# Fitting a minibinder to a DUF192 domain-containing protein

How can a small protein hold a surface that is both positively charged and greasy? The target, a DUF192 domain-containing protein from a Pseudomonadota bacterium, offers a site made mostly of loops, where arginines mingle with tryptophan and leucines.

Target sequence: MSVGALRLLTGILIAGYSGGAVSAQDALTVVRRDGVAIYYQIELVDDPGSRTRGLMWRESLPRRTGMYFDFGRPQRVRMWMRNTLIPLDMLFVSEPGVLVDIKRNTSPGSLRLVGPSQAVRYVLEINGGEASEFDFTIGDRFILSQRRDPVHAK

Starting binder, 68 residues: EEEFDFDVDDFDIDDFDEENVEDEEDKEILRELFALPKLTKKDFEKYASRFFGGEAVAVLAALYKKQN

Structure prediction before any mutation:
């Protein structure tokens, strides 16, 4: 075990014992206004390079998974579908964790910049259609549960 | 180099226009940007803080790269 460069522990993959692959991902709980909780496994991206790449070139995305963008502070966020091969729903989330806008079934490859006029801090990108399937609506709450760092943070 | 080191090598800024923008205030900002004779580093920082959160900053980066 290397002590000097501990940044992120990957998920534990237990081949042969559990019968499946498991990766460590952050969990995002969407609590609908009616109290129902929907769980997502997400990739959290919080640096400029990862945010710009986003889900570019991904040919598929499993159900109830997505990418959660953290822009660090509230700002006028605009997203596009450049180099994106699958349709996405984009959910724009305020700093307190409240859903304020949804862009549904965005067109793969589109350069159209979309986003609300109000400032947001987070965006969740998921498969196109899932926001409707799970009945996400304005006012739903988004609660991030990050994997805790191992022995050393940072 | 720039703190906004975005991969825009395959993005042709000439394919982008204001019809790719929903918000009318954002359209006006783009008109201001494209009317500048040259986008300076100070212009980049000014406009990046007003409009270009998220992936829209790639538009600024592509314009800056074309002019420099």
């Amino acid at each position: 075990m290397s002590v000097g460069a501990l940044r992120l522990l990957t998920g534990i993959l237990i081949a042969g014992y559990s019968g499946g692959a498991v990766s460590a991902q952050d969990a995002l709980t969407v609590v609908r206004r009616d109290g129902v909780a929907i769980y997502y496994q997400i990739e959290l991206v919080d640096d400029p390079g990862s945010r710009t790449r986003g889900l570019m070139w991904r040919e598929s995305l499993p159900r109830r998974t997505g990418m959660y963008f953290d822009f660090g502070r509230p700002q006028r966020v605009r997203m596009w579908m450049r180099n994106t091969l699958i349709p996405l729903d984009m959910l724009f989330v305020s700093e307190p964790g409240v859903l304020v806008d949804i862009k549904r079934n965005t067109s793969p490859g589109s350069l159209r910049l979309v986003g609300p006029s109000q400032a947001v801090r987070y965006v969740l990108e998921i498969n196109g259609g899932e926001a409707s399937e799970f009945d996400f609506t304005i006012g739903d709450r988004f609660i991030l549960s990050q994997r805790r760092d191992p022995v050393h943070a940072k | 180099e720039e703190e906004f080191d975005f991969d825009v090598d395959d993005f042709d800024i000439d394919d982008f226009d204001e019809e790719n923008v929903e918000d009318e205030e954002d359209k006006e900002i783009l008109r201001e940007l494209f009317a500048l004779p040259k986008l300076t580093k100070k212009d980049f920082e000014k406009y990046a803080s007003r409009f270009f959160g998220g992936e829209a900053v790639a538009v600024l980066a592509a314009l800056y790269k074309k002019q420099n």

All structures and effects on binding described here are computed, not measured. Each step mutates the current lead, the best binder so far.

## Step 1: Phe51 to Tyr, Glu55 to His

What follows when helix 2 gains a hydroxyl and helix 3 loses an acid?

Prediction: The pair is predicted to improve binding and is kept. Glu55 sits near the target's like-charged Glu125. His55 removes that repulsion, still rests against target Met79 and Trp80, and hydrogen-bonds to the target backbone at Arg51, Arg78 and Trp80. Tyr51 only grazes target Arg76, so histidine is the likelier contributor, though neither is tested alone.

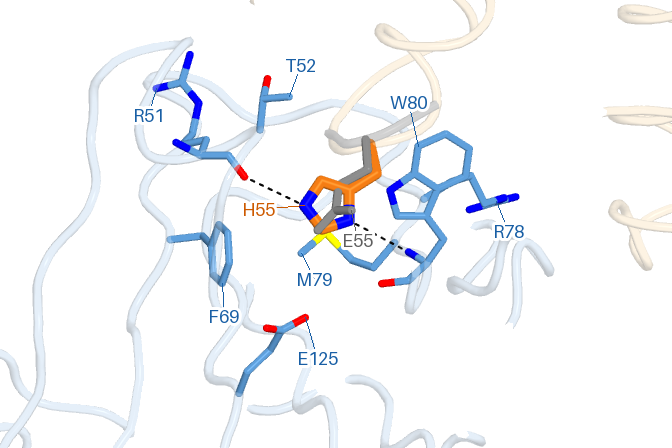
Glu55 to His, old side chain gray and new orange, with target residues including Arg51, Trp80 and Glu125 in blue. In every panel, a dashed line is a polar contact in that particular model; the text goes by what most predictions agree on, which may be fewer bonds.

## Step 2: Phe6 to Trp, Ser49 to Ile, Tyr51 to Trp, His55 to Ile

How do larger rings and branched hydrocarbons fare?

Prediction: This variant is predicted to bind far worse, with no reliable placement on the target. Isoleucine cannot reproduce the side-chain hydrogen bonds of His55, a plausible cause, although added bulk at the three lightly touching positions may contribute.

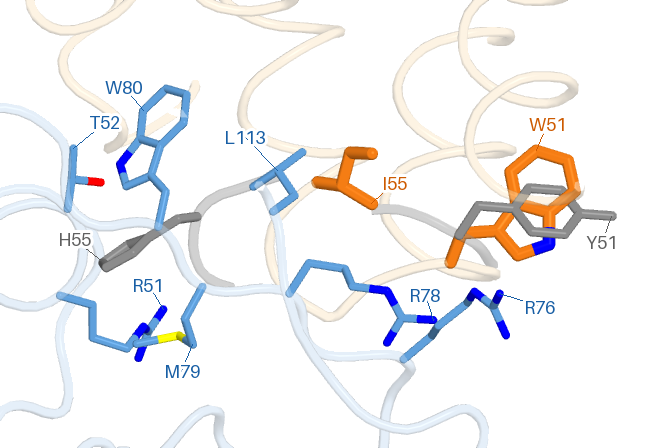
His55 to Ile and Tyr51 to Trp, overlaid on the earlier pose near target Arg76 and Trp80.

## Step 3: Asp15 to Glu, Ala58 to Glu

What do glutamates in a loop and helix 3 do?

Prediction: The design is predicted to bind more tightly and becomes the current lead. Glu58 preserves alanine's packing against target Trp80 and reaches target Thr52 with a hydrogen bond. Position 15, previously without lasting contact, now brushes target Leu111. Extra reach may help at either site.

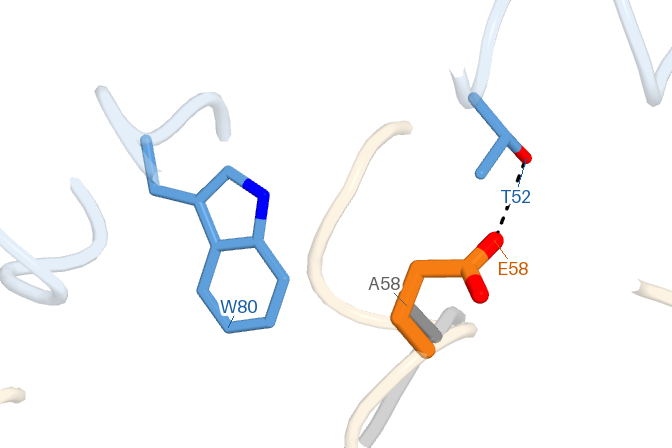
Ala58 to Glu beside target Thr52 and Trp80.

## Step 4: Glu19 to Lys, Tyr51 to Leu

What comes of reversing a loop charge and removing a ring from helix 2?

Prediction: Together they are predicted to impair binding severely. Glu19's light contact with target Arg112 disappears, as does Tyr51's with target Arg76. Such small losses hardly explain the result, though lysine may be repelled by this arginine-rich surface.

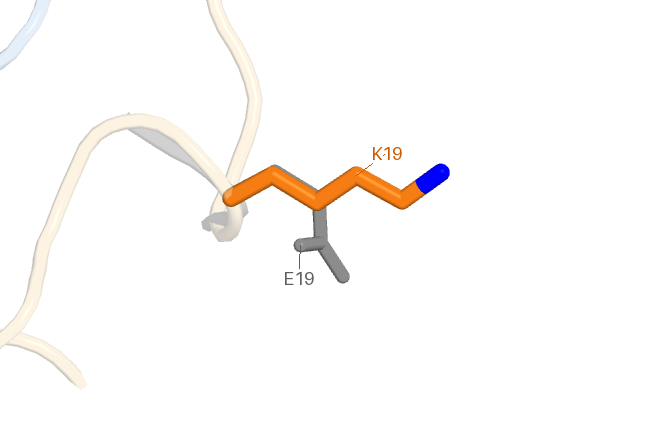
Glu19 to Lys, with no target residue close enough to draw.

## Step 5: Phe6 to Asn, Glu22 to Asp, Asp26 to Ser, His55 to Tyr

What happens when three side chains shrink and one grows?

Prediction: The variant is predicted to bind much more weakly, and its position is uncertain. Serine cannot replace Asp26's salt bridges to target Arg76 and Arg78, and tyrosine may not fit where His55 meets the target backbone. The individual effects cannot be separated.

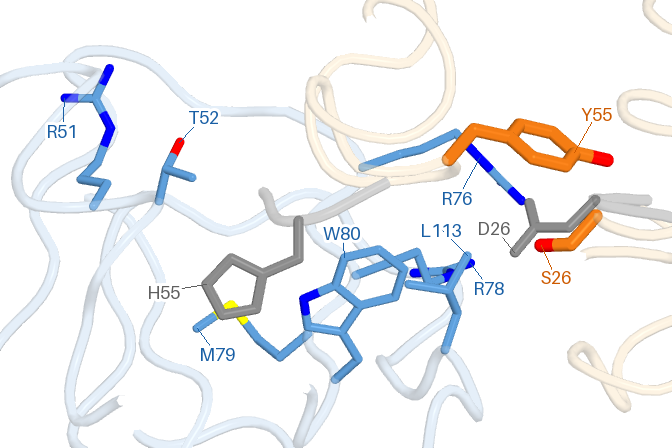
His55 to Tyr and Asp26 to Ser, overlaid on the earlier pose near target Arg76, Arg78 and Trp80.

## Step 6: Asn20 to Pro, Glu22 to Asn

How does the loop before helix 1 respond to stiffening and losing a charge?

Prediction: The design is predicted to bind far worse, and no dependable complex emerges. Asn20 pairs its backbone with target Leu113, while Glu22 lies against target Arg112 and Val114. Proline lacks a backbone NH and restricts the chain, which could disrupt that pairing.

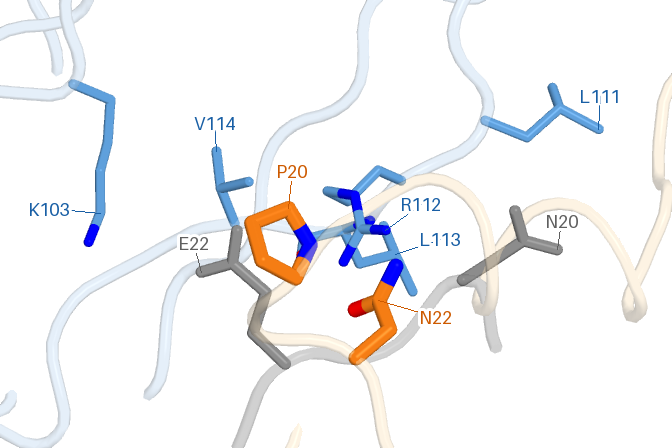
Glu22 to Asn and Asn20 to Pro, overlaid on the earlier pose along target Arg112, Leu113 and Val114.

## Step 7: Phe6 to Leu

What does an aliphatic side chain do at this loop position?

Prediction: Leucine is predicted to improve binding and is carried forward. Where phenylalanine skims target Thr52, leucine settles against target Pro48, perhaps fitting its ring better. Binder Asp10 gains a hydrogen bond to target Asn83, and binder Glu58 trades its hydrogen bond to target Thr52 for a salt bridge with target Arg82.

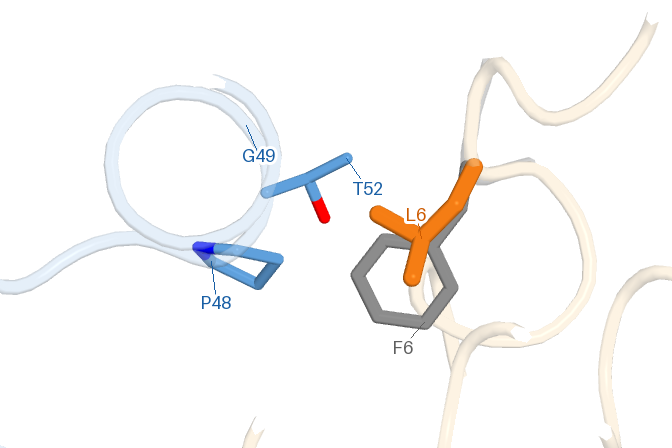
Phe6 to Leu beside target Pro48, Gly49 and Thr52.

## Step 8: Asp14 to Glu, His55 to Gly

What if a loop acid lengthens while helix 3 loses a side chain?

Prediction: These mutations are predicted to impair binding greatly. Position 14 has no lasting target contact either way. Gly55 retains the backbone bond to target Arg78 but loses histidine's other hydrogen bonds and packing, the likely cost. Glycine may also loosen the helix.

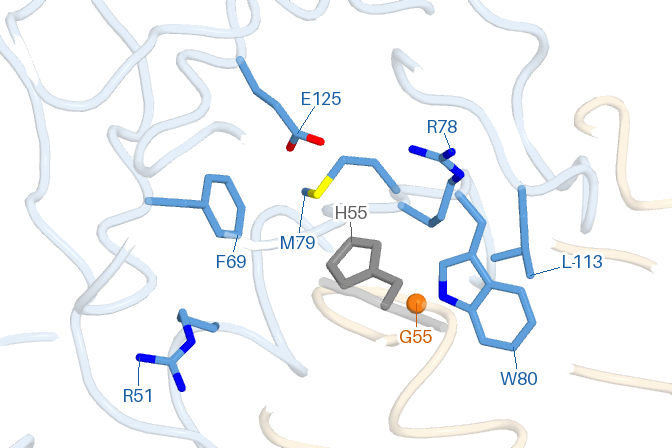
His55 to Gly among target Arg78, Met79 and Trp80.

## Step 9: Asp10 to Thr, Glu22 to Ser

How do hydroxyls compare with these two loop acids?

Prediction: The variant is predicted to bind far more weakly. Asp10's salt bridge to target Arg82 and hydrogen bond to target Asn83 vanish, along with Glu22's bridge to target Lys103. The short, neutral replacements make only glancing contacts, suggesting that charge or reach matters.

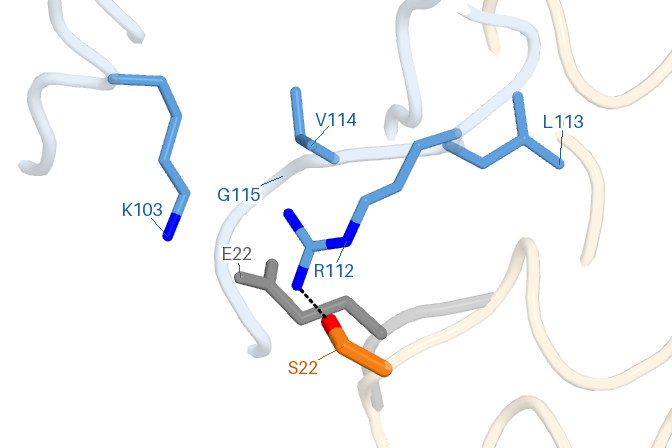
Glu22 to Ser near target Lys103 and Arg112.

## Step 10: Phe52 to Ser

What does a small polar residue do just after helix 2?

Prediction: Serine is predicted to impair binding. Position 52 merely swaps a faint contact with target Arg76 for one with target Gln75. However, binder Ser49 and Gly53 lose backbone hydrogen bonds to target Arg73 and Arg76, so the ring may help shape this turn.

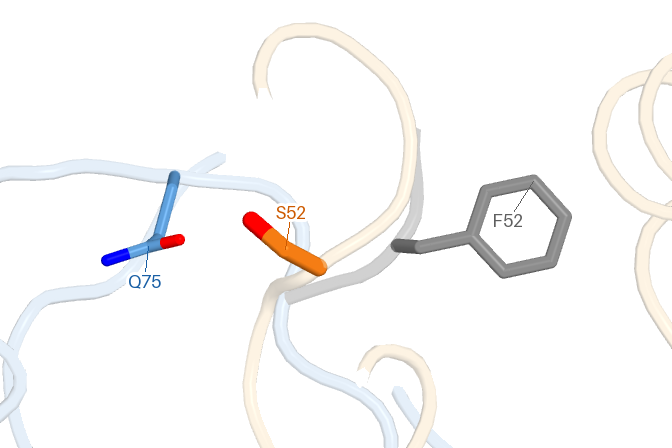
Phe52 to Ser beside target Gln75.

## Step 11: Asp9 to Glu, Asn20 to Asp, Leu30 to Phe, Phe52 to Ser

How does the same serine fare alongside loop and helix 1 mutations?

Prediction: This combination is predicted to bind better, and all four mutations enter the current lead. Phe30 reaches target Leu113, which Leu30 does not steadily touch. Asp20 keeps the backbone pairing and shifts its packing from target Leu111 to Arg112, an oppositely charged neighbour. Position 9 stays out of contact.

Ser52 now hydrogen-bonds to target Arg73 and Gln75. Its effect may depend on context, or the other mutations may outweigh its cost.

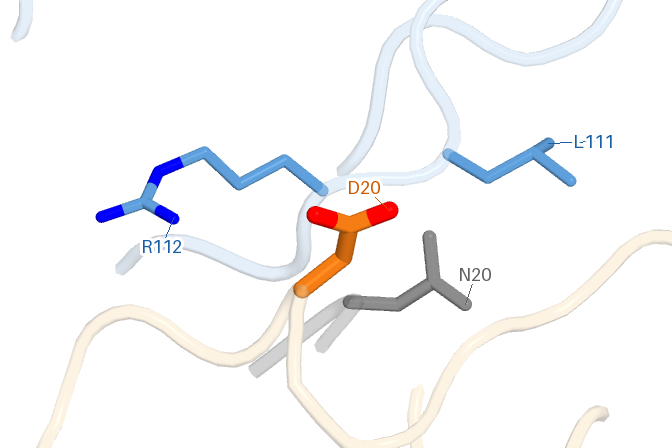
Asn20 to Asp beside target Leu111 and Arg112.

## Step 12: Glu58 to Asp, Val59 to Tyr

What follows from redistributing bulk along helix 3?

Prediction: The pair is predicted to impair binding sharply, leaving the bound arrangement unresolved. Both original residues lean on target Trp80. Aspartate may fall short of the ring, or tyrosine may crowd it.

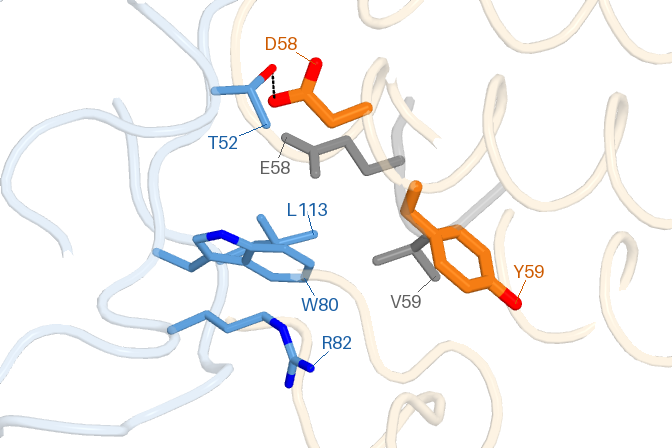
Glu58 to Asp and Val59 to Tyr near target Trp80 and Arg82.

## Step 13: Phe11 to Met, Asp26 to Trp, Arg50 to Gln, Gly54 to Trp

What is the net effect of changing size and charge across the binder?

Prediction: The design is predicted to bind much worse and cannot be placed with confidence. Gln50 would relieve repulsion from target Arg76, but Trp26 cannot form Asp26's salt bridges. Trp54 may also collide with target Phe71, Arg78 or Met79, which glycine only brushes.

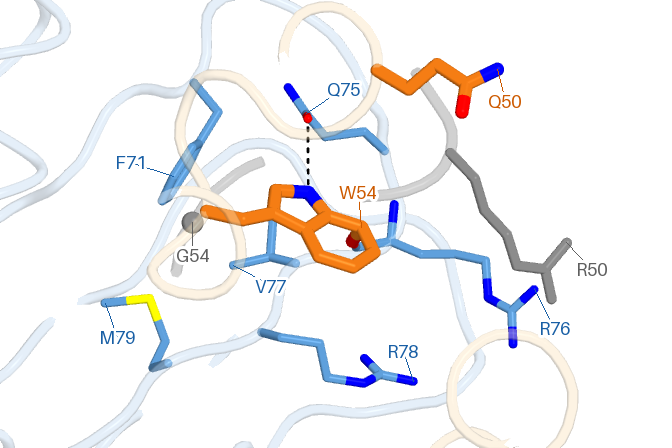
Gly54 to Trp and Arg50 to Gln near target Phe71, Arg76 and Met79.

## Step 14: Phe11 to Val

How does a smaller hydrophobic residue compare in this loop?

Prediction: With valine, the design is predicted to bind far more weakly. Both residues contact target Trp80 and Arg82, but a broad aromatic face probably covers these flat groups better. Binder His55 also loses its hydrogen bond to target Trp80, suggesting that the disturbance spreads.

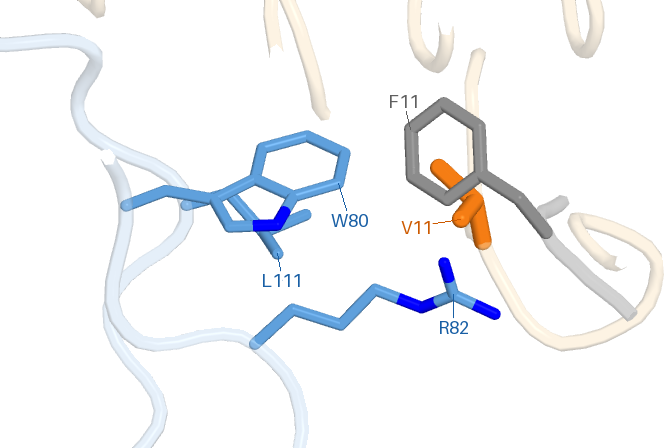
Phe11 to Val beside target Trp80, Arg82 and Leu111.

## Step 15: Ser52 to Gly, His55 to Gly

What do extra glycines do around the start of helix 3?

Prediction: They are predicted to impair binding. Position 52 gives up hydrogen bonds to target Arg73 and Gln75. As in step 8, Gly55 keeps only the backbone bond to target Arg78. Lost contacts and added flexibility could both contribute.

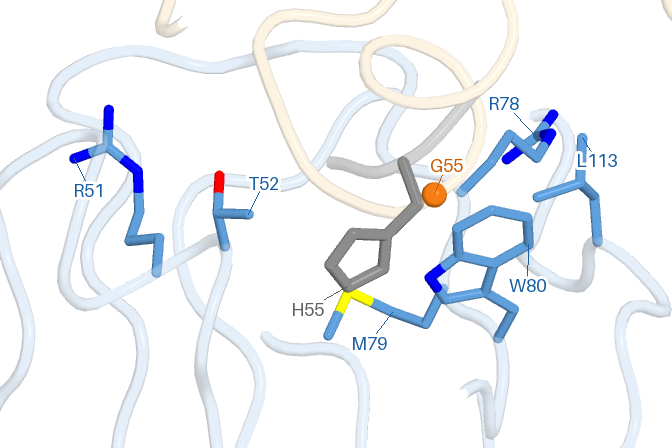
His55 to Gly near target Thr52, Met79 and Trp80.

## Step 16: Glu25 to Gln

What happens when this helix 1 acid becomes an amide?

Prediction: The variant is predicted to bind about as well, and the current lead keeps Glu25. A hydrogen bond replaces the salt bridge to target Arg76. Binder Asp23 and Asp26 may already supply enough negative charge there.

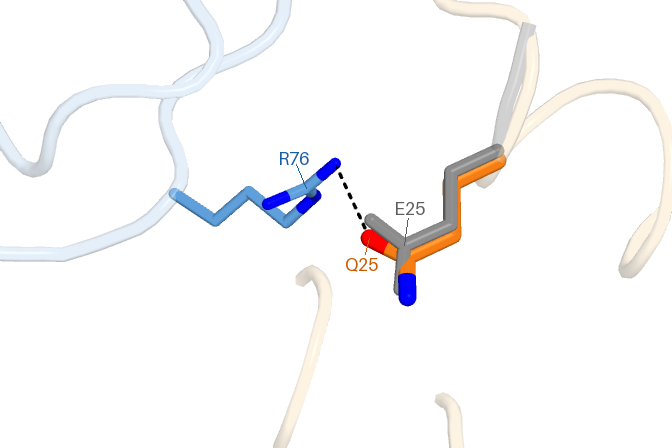
Glu25 to Gln beside target Arg76.

## Step 17: Glu22 to Tyr, Tyr51 to Gln

What if the loop gains a ring while helix 2 loses one?

Prediction: The design is predicted to bind far worse, with no trustworthy pose. Glu22 bridges to target Lys103 and hydrogen-bonds to the backbone of target Gly115, a role that neutral, bulky tyrosine probably cannot fill. Removing Tyr51's ring from target Arg76 may add to the loss.

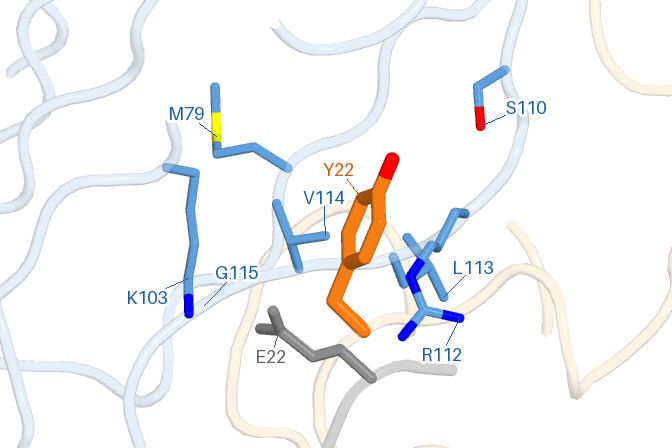
Glu22 to Tyr, overlaid on the earlier pose near target Lys103, Arg112 and Gly115.

## Step 18: Asp10 to Glu, Glu15 to Met, Asp26 to Glu, Ala56 to Tyr

How do longer acids fare with a methionine and a tyrosine?

Prediction: The set is predicted to impair binding substantially. Both lengthened acids keep their contacts, and Met15 rests against target Leu111. Tyr56, however, loses alanine's close packing with target Arg78 and Leu113, and binder Asp23 loses its bridge to target Arg76. Excess bulk at position 56 is a plausible but unisolated cause.

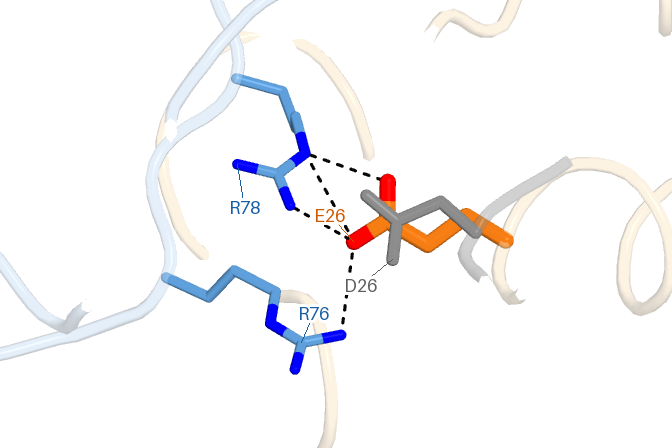
Asp26 to Glu beside target Arg76 and Arg78.

## Step 19: Phe30 to Gly

What results from removing this helix 1 side chain?

Prediction: The variant is predicted to bind much more weakly, and its placement is unreliable. Glycine has nothing to replace the ring lying against target Leu113, and it may also destabilize the helix.

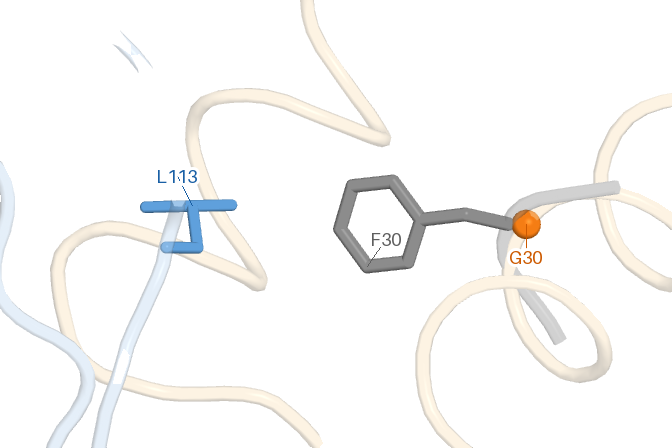
Phe30 to Gly, overlaid on the earlier pose beside target Leu113.

## What this target wants

The best design is the one from step 11, which also carries the mutations of steps 1, 3 and 7. It is predicted to bind far better than the starting binder.

Final sequence: EEEFDLDVEDFDIDEFDEEDVEDEEDKEIFRELFALPKLTKKDFEKYASRYSGGHAVEVLAALYKKQN

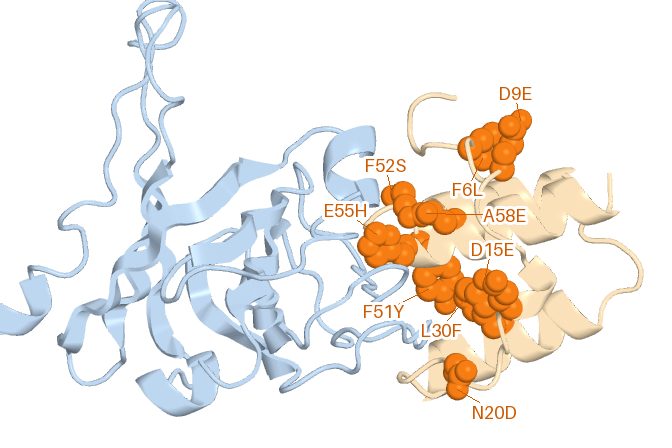
The final complex, target pale blue and binder pale orange, with side chains that differ from the start as orange spheres.

The predictions favor acids facing the target's positive charges: binder Asp23 and Asp26 at target Arg76 and Arg78, and binder Glu22 at target Lys103. Position 25 tolerates a neutral amide.

They also favor well-sized hydrophobic partners. Binder Phe11 and Val59, joined by Glu58, cover target Trp80, while binder Phe16, Phe30 and small Ala56 meet target Leu113. Leucine is preferred to phenylalanine at binder position 6. Histidine at binder position 55 combines packing with hydrogen bonding, and the backbones of binder residues 20, 22, 53 and 55 pair with the target's.

The clearest things to avoid are shrinking binder Phe11 or Phe30, each tested alone. Combined mutations also argue, less directly, against replacing His55 or Tyr51, neutralizing Asp10, Glu22 or Asp26, putting proline at position 20, or adding large rings at positions 54, 56 and 59.